The site on this Verrucomicrobiota acylphosphatase posed a problem of mixed chemistry. Its largely helical surface set basic side chains beside aromatic and aliphatic ones, with acidic residues nearby, so a binder had to cover nonpolar patches without stranding charges away from water. The binder was a nanobody, numbered here sequentially along its chain. All structures and outcomes below were computed, and none came from an assay.

Target sequence: MTAKNVLYSGRVQGVGFRYSTKRIASGFDVTGWIKNLPDGRVELLAQALEADELEAFLEDIQQSSLSSHIRQREVNAIAAQPNLRGFSILRD

Starting nanobody: QVQLQESGGGSVQAGGSLRLSCVASGSISNINAFDWYRQAPGKQRELVAGILKDGDTVYGDFVKGRFTISRDNAKNTVYLQMDSLKPEDTAVYYCAAILYEYRGSHTTYWGHGTQVTVSS

Predicted starting complex, target first:
């Protein structure tokens, strides 16, 4: 189980970023969540059993139509969270 | 393998309403999302609204609460209720169905489009 926290900066809120990411996630064996931050960034927590699955998911986001909205992403490895189920859009 | 049929387009006066429908048939068990797009002459196709299998939705910024997307999973149908229509909403509206198969592989199917014309 591998997990990452990713912070996206740019024109990332109000552009369907969370919806598009959740749609992409449905094509991978990933769990986690995505939410808007008060500072205008978008925060993603994503985990997968295999590291290559997680990296493929993150790369698909970067190659999607969202790419033109992303000015910067910050990727941090984190400890896996064993009780996460599915992939959710969080409202807070 | 997936066929999409839009209906409900037509002409309406500004301030009016239309309800678009899109019925999916064929190999439809794996539809992850339905989206509505629109394209006016000389413009790029733009997302109007989208709805995921679990009901999460998105709307284009220009919608501003005027449109509502919904889906009936039992009928494999997605709807777009369009209220307070403006002349700038005039476009061909396309239904799209997105199927994710395995390991990020996906296919997008498109309908033929339905014309919406809003006159002042």
């Amino acid at each position: 189980m591998t997990a990452k926290n990713v912070l996206y900066s740019g024109r990332v809120q109000g552009v369907g970023f969370r919806y598009s990411t959740k749609r992409i996630a449905s094509g991978f064996d990933v769990t986690g969540w995505i939410k808007n931050l008060p500072d205008g960034r978008v925060e993603l927590l994503a985990q997968a059993l295999e590291a290559d699955e997680l990296e493929a998911f993150l790369e698909d986001i970067q190659q999607s139509s969202l790419s033109s909205h992303i000015r910067q992403r910050e990727v941090n490895a984190i400890a896996a969270q064993p009780n996460l189920r599915g992939f959710s859009i969080l409202r807070d | 393998q997936v066929q999409l049929q839009e209906s409900g387009g037509g002409s309406v006066q500004a301030g009016g309403s239309l309800r678009l429908s899109c019925v999916a048939s064929g190999s439809i068990s794996n539809i992850n999302a339905f989206d509505w797009y629109r394209q006016a002459p000389g413009k790029q196709r733009e997302l109007v609204a989208g709805i995921l299998k679990d009901g999460d939705t998105v709307y284009g910024d220009f919608v501003k609460g005027r449109f509502t997307i919904s889906r009936d999973n039992a009928k494999n149908t997605v709807y777009l209720q369009m209220d307070s229509l403006k002349p700038e909403d005039t476009a061909v509206y396309y239904c799209a169905a997105i199927l994710y198969e395995y390991r990020g592989s996906h296919t997008t199917y498109w309908g033929h489009g339905t014309q919406v014309t809003v006159s002042s």

At the outset, the binder's CDR1 and CDR2 met target Y19, K22, R23 and S26, while CDR3 reached R23, I24, G27 and E53. Each candidate was built from the best design so far, the incumbent, and compared with it. All substitutions were in the binder.

## Candidate 1: position 54

D to G at position 54 removed a CDR2 carboxylate that formed a salt bridge with target K22. The variant was predicted to be the weaker binder and was set aside. It could not be placed reliably on the target. Lost charge pairing was a plausible cause, as was the flexibility glycine adds to a loop.

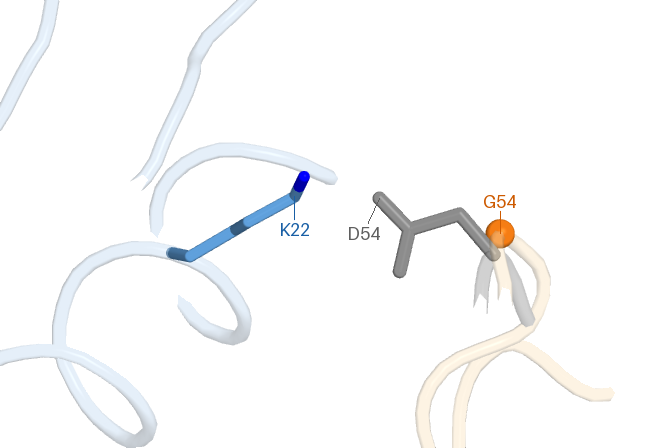
D to G at binder position 54 near target K22, with the old side chain gray, the new residue orange and the target blue. Each close-up shows one of several predicted models, with close polar atoms joined by dashes; the description keeps to bonds found in a majority of the models.

## Candidate 2: positions 50 and 98

G to Q at position 50 in CDR2 came with I to V at position 98 in CDR3. The old residues only grazed target Y19 and R23, respectively. The predicted consequence for complex formation was a large loss, and the incumbent stayed. No dependable binding geometry emerged. Glutamine may have crowded Y19, but its effect could not be separated from that of the valine.

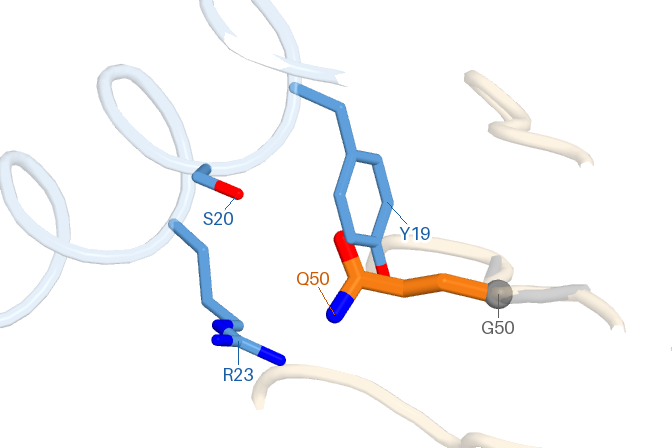
G to Q at binder position 50, laid onto the earlier design's pose beside target Y19, S20 and R23.

## Candidate 3: position 106

H to E at position 106 replaced a CDR3 residue that had no persistent contact with the target. After this substitution, predicted affinity was higher, and the candidate became the incumbent. E106 lay against target R23 and formed a salt bridge with it, the likely source of the gain. Binder R103 also came to rest on target F28, although its backbone hydrogen bond to G27 disappeared, as did binder Y100's contact with target I24.

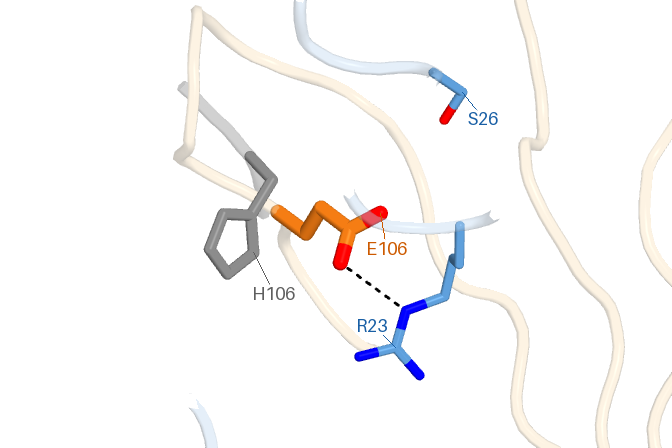
H to E at binder position 106, with target R23 and S26.

## Candidate 4: positions 52 and 106

L to V at position 52 shortened a CDR2 side chain nestled against target Y19, K22 and R23, while E to L at position 106 removed the new salt bridge to R23. The variant was predicted to be a far weaker binder and was dropped. Its placement was uncertain. Both substitutions altered partners of R23, so the damage may have been shared.

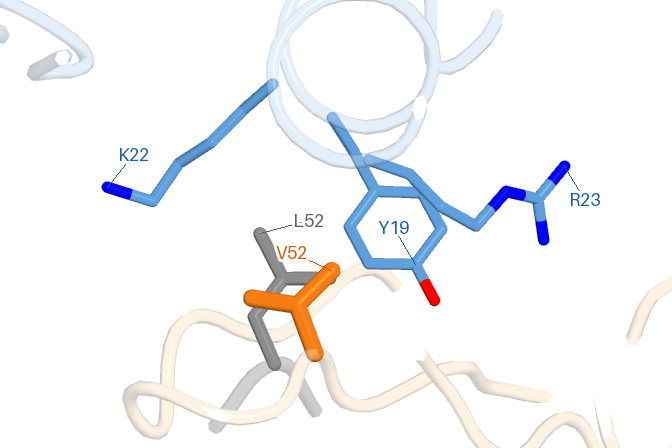
L to V at binder position 52, with target Y19, K22 and R23.

## Candidate 5: positions 52 and 103

L to W at position 52 enlarged the side chain facing target Y19, K22 and R23. With it, R to V at position 103 replaced a CDR3 residue that rested on target F28 and paired with E53. Complex formation suffered a large predicted loss, and neither substitution was kept. No trustworthy pose was found. Crowding by tryptophan, the missing positive charge, or both could have been responsible.

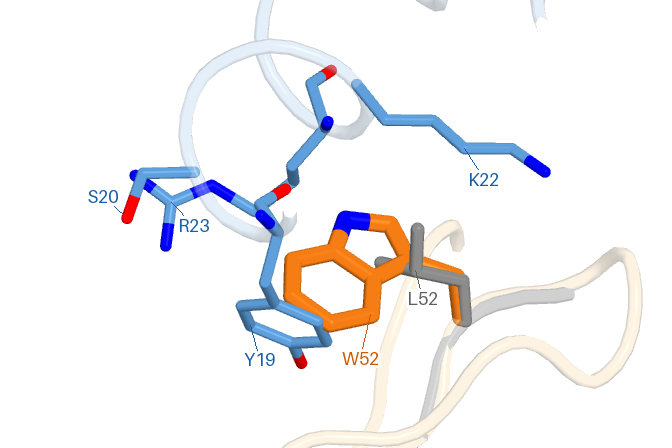
L to W at binder position 52, laid onto the earlier design's pose beside target Y19, S20, K22 and R23.

## Candidate 6: position 54

D to G at position 54 was tried again, now alongside E106, with the aspartate still paired to target K22. Predicted affinity was lower, and D54 stayed. This time the complex could be modelled, and G54 made no lasting contact with the target. That supported the inference that the salt bridge mattered in both backgrounds.

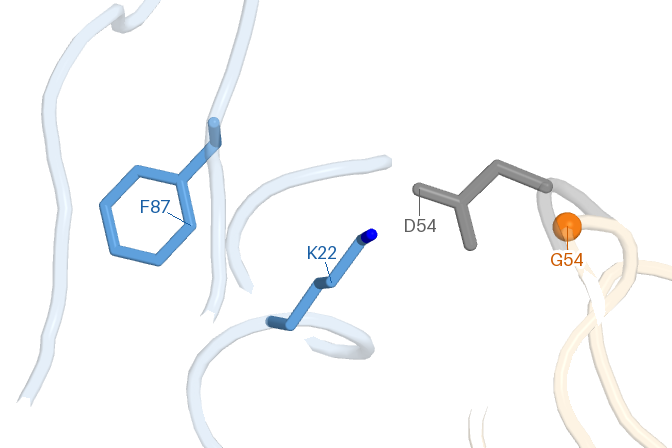
D to G at binder position 54, with target K22 and F87.

## Candidate 7: position 100

Y to K at position 100 replaced a CDR3 tyrosine that lay on target G27 and hydrogen-bonded to its backbone. The variant was predicted to be a far stronger binder and became the incumbent. K100 stretched across target I24 and G27 to form a salt bridge with D60. Binder Y102 also settled onto target F28 and E53, hydrogen-bonding to the latter. Lysine probably suited this spot because its hydrocarbon stem could cover nonpolar surface while its amine reached an acid.

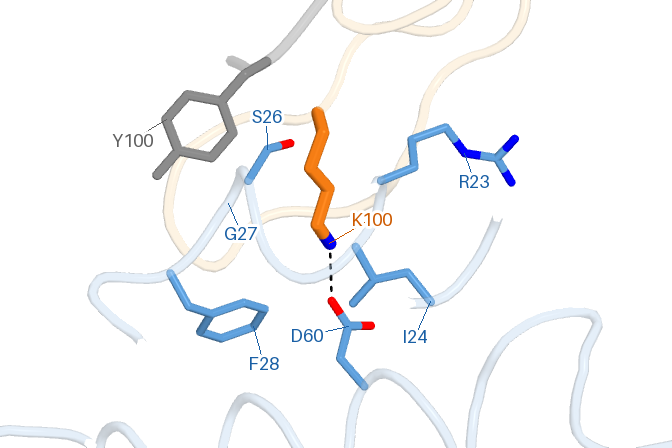
Y to K at binder position 100, with target R23, I24, S26, G27, F28 and D60.

## Candidate 8: positions 34 and 52

F to I at position 34 in CDR1 came with L to I at position 52. F34 only brushed target Y19, whereas L52 sat against Y19, K22 and R23. The computed effect on complex formation was a loss, so the incumbent held. Both isoleucines kept their predecessors' partners, and binder D35 and D56 gained packing against target Y19 and K22, respectively. The contacts did not explain the result.

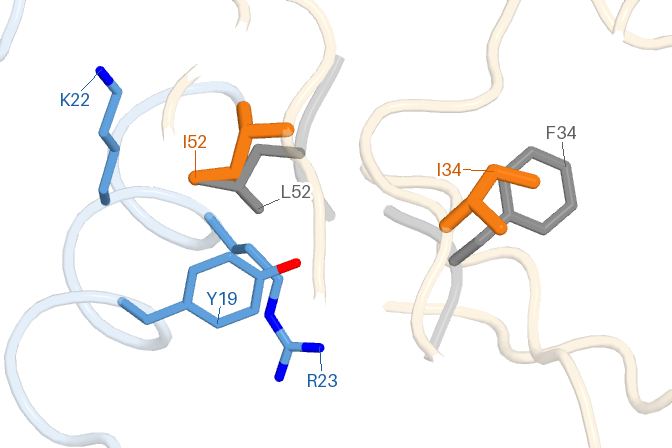
F to I at binder position 34 and L to I at position 52, with target Y19, K22 and R23.

## Candidate 9: position 52

L to V at position 52 was now made alone, shortening the side chain that spanned target Y19, K22 and R23. Predicted affinity was lower, and leucine was retained. V52 still met Y19 and K22 but no longer reached R23. New packing of binder D56 on target K22 and a backbone hydrogen bond from binder T57 to target R91 apparently did not compensate. Leucine's reach and shape seemed to fit this patch better.

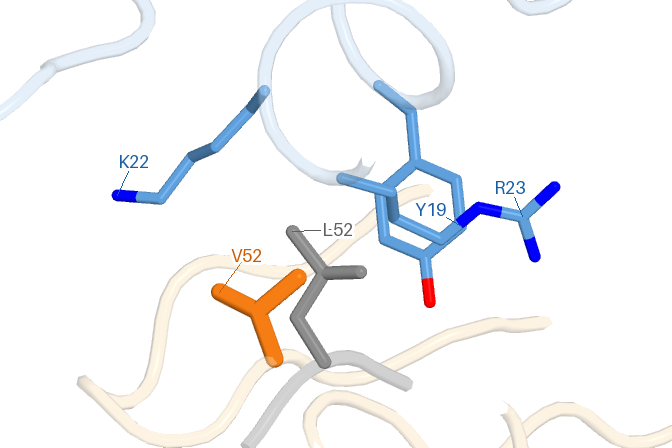
L to V at binder position 52, with target Y19, K22 and R23.

## Candidate 10: position 103

R to P at position 103 replaced an arginine that by now lay against target F28, E53 and A56, formed salt bridges with D52 and E53, and again shared a backbone hydrogen bond with G27. The variant was predicted to bind far more weakly and was discarded. P103 merely grazed G27, and binder Y102 lost its hold on target F28 and E53. Proline lacks both a charge and a backbone NH, and probably reshaped the loop as well.

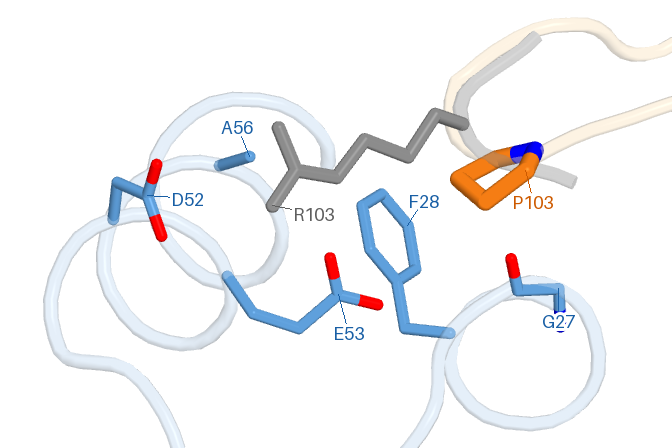
R to P at binder position 103, with target G27, F28, D52, E53 and A56.

## Candidate 11: position 106

E to H at position 106 restored the original residue in place of the glutamate that lay on and paired with target R23. The result was a large predicted loss in complex formation, and E106 stayed. H106 again made no stable contact. Binder K100 also lost target I24 and D60, and binder Y102 lost target F28, suggesting that the glutamate helped hold the rest of CDR3 in position.

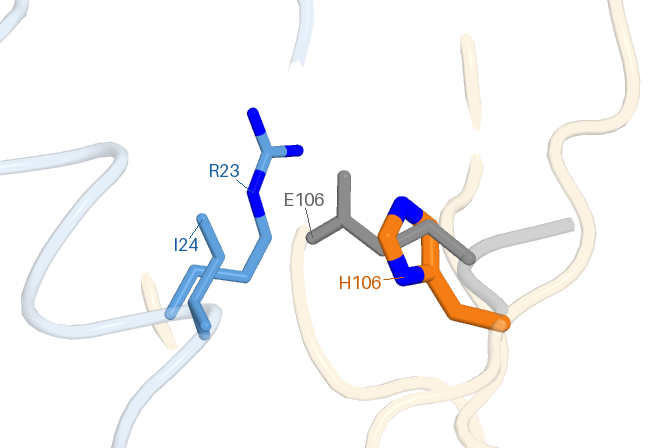
E to H at binder position 106, with target R23 and I24.

## Candidate 12: position 35

D to S at position 35 shortened a CDR1 side chain that hydrogen-bonded to target Y19. Predicted affinity fell, and the substitution was not kept. S35 made only glancing contact with Y19, while binder I98 and K100 lost their packing on target R23 and I24, respectively. Serine was probably too short to maintain the hydrogen bond, letting the neighbouring interface loosen.

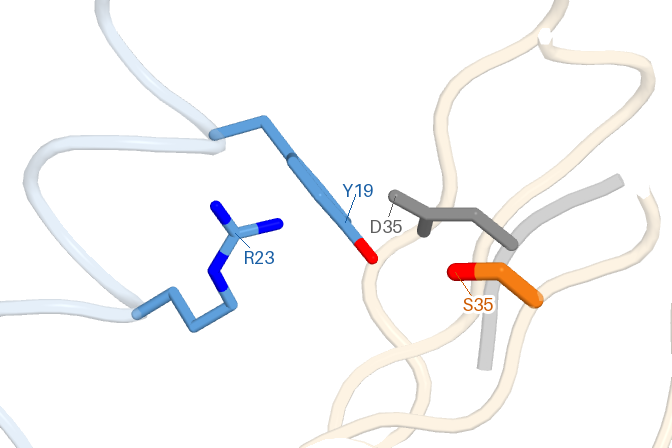
D to S at binder position 35, with target Y19 and R23.

## Candidate 13: positions 50 and 51

G to D at position 50 came with I to L at position 51, both in CDR2. G50 brushed target Y19, and the backbone of I51 hydrogen-bonded to it. The variant was predicted to be a far weaker binder, leaving the incumbent in place. No reliable complex was obtained. As with glutamine earlier, there may have been no room for a side chain at position 50, though neither candidate isolated that change.

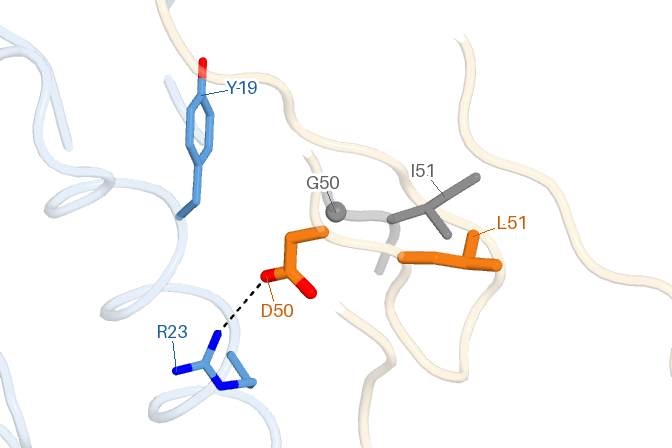
G to D at binder position 50 and I to L at position 51, with target Y19 and R23.

## Candidate 14: positions 30 and 32

N to S at position 30 and N to A at position 32 trimmed CDR1. N30 had no consistent target contact, while N32 hydrogen-bonded to target S26. Complex formation showed a predicted gain, and both substitutions passed into the new incumbent. S30 still made no regular contact, and A32 only skimmed target R23 and S26. The contacts did not account for the gain, and neither substitution could be credited alone.

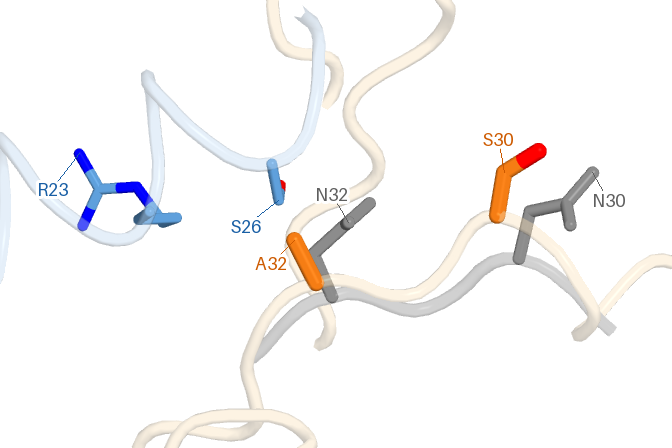
N to S at binder position 30 and N to A at position 32, with target R23 and S26.

## Candidate 15: positions 51 and 56

I to E at position 51 came with D to P at position 56. The I51 backbone hydrogen-bonded to target Y19, while binder D56 paired with target K22 and lay against I89. Predicted affinity was far lower, and both were rejected. The binder's placement was uncertain. Proline removed a partner of K22, and either substitution might have distorted CDR2.

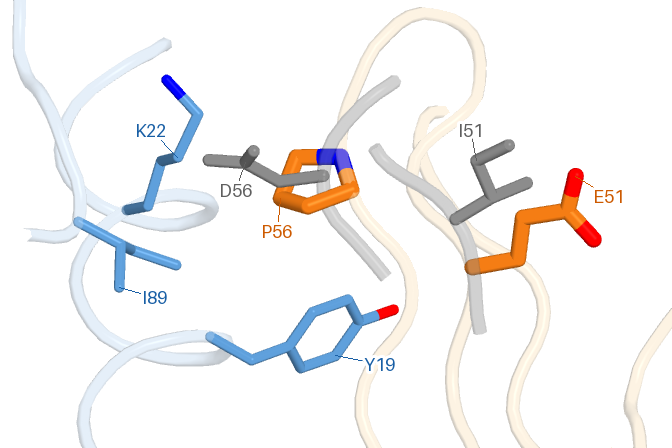
I to E at binder position 51 and D to P at position 56, with target Y19, K22 and I89.

## Candidate 16: position 52

L to E at position 52 put a carboxylate where leucine had covered target Y19, K22 and R23. The variant was predicted to be a far weaker binder and was not kept. No credible pose emerged. Despite the nearby positive charges, this position probably needed a nonpolar side chain against the tyrosine ring and the hydrocarbon stems of the basic residues.

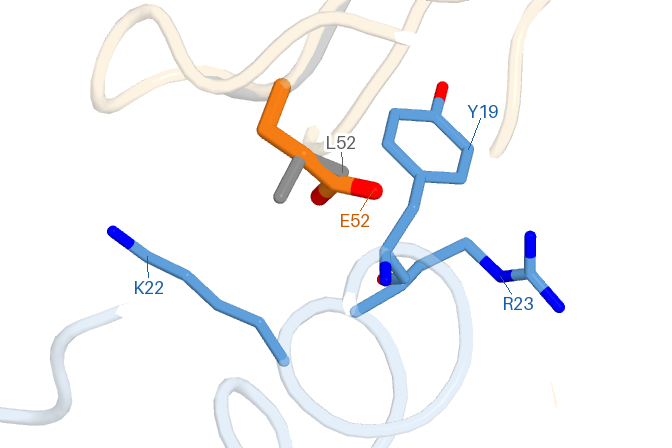
L to E at binder position 52, laid onto the earlier design's pose beside target Y19, K22 and R23.

## The resulting design and what the predictions favored

The best design was candidate 14, which carried N to S at position 30, N to A at position 32, Y to K at position 100 and H to E at position 106. It was predicted to bind far better than the starting nanobody, with a confidently modelled interface.

Final nanobody: QVQLQESGGGSVQAGGSLRLSCVASGSISSIAAFDWYRQAPGKQRELVAGILKDGDTVYGDFVKGRFTISRDNAKNTVYLQMDSLKPEDTAVYYCAAILKEYRGSETTYWGHGTQVTVSS

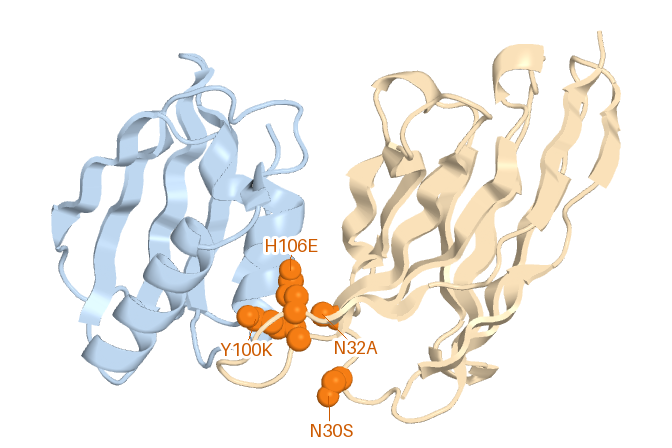
The whole final complex, with the target pale blue, the binder pale orange and the side chains that differ from the start as orange spheres.

The predictions favored charges matched to each part of the site. Target K22 and R23 were best met by acids at binder positions 54 and 106, with binder D56 also pairing with K22. The acidic region called for long basic side chains: binder K100 toward target D60, and binder R103 toward target D52 and E53, with binder Y102 alongside on F28 and E53.

Around target Y19, the predictions favored leucine at binder position 52 and an aspartate at position 35 to accept a hydrogen bond. The backbone of binder I51 and the side chain of V58 completed that patch. Smaller residues at binder positions 30 and 32 were favored as a pair, so the hydrogen bond to target S26 appeared dispensable.

The changes to avoid were shortening or charging position 52, removing the acids at 35, 54 or 106, and placing proline at 103. Side chains at position 50, proline at 56 and other replacements at 51 or 52 also fared poorly in the predictions, but only in combinations that left their individual effects unresolved.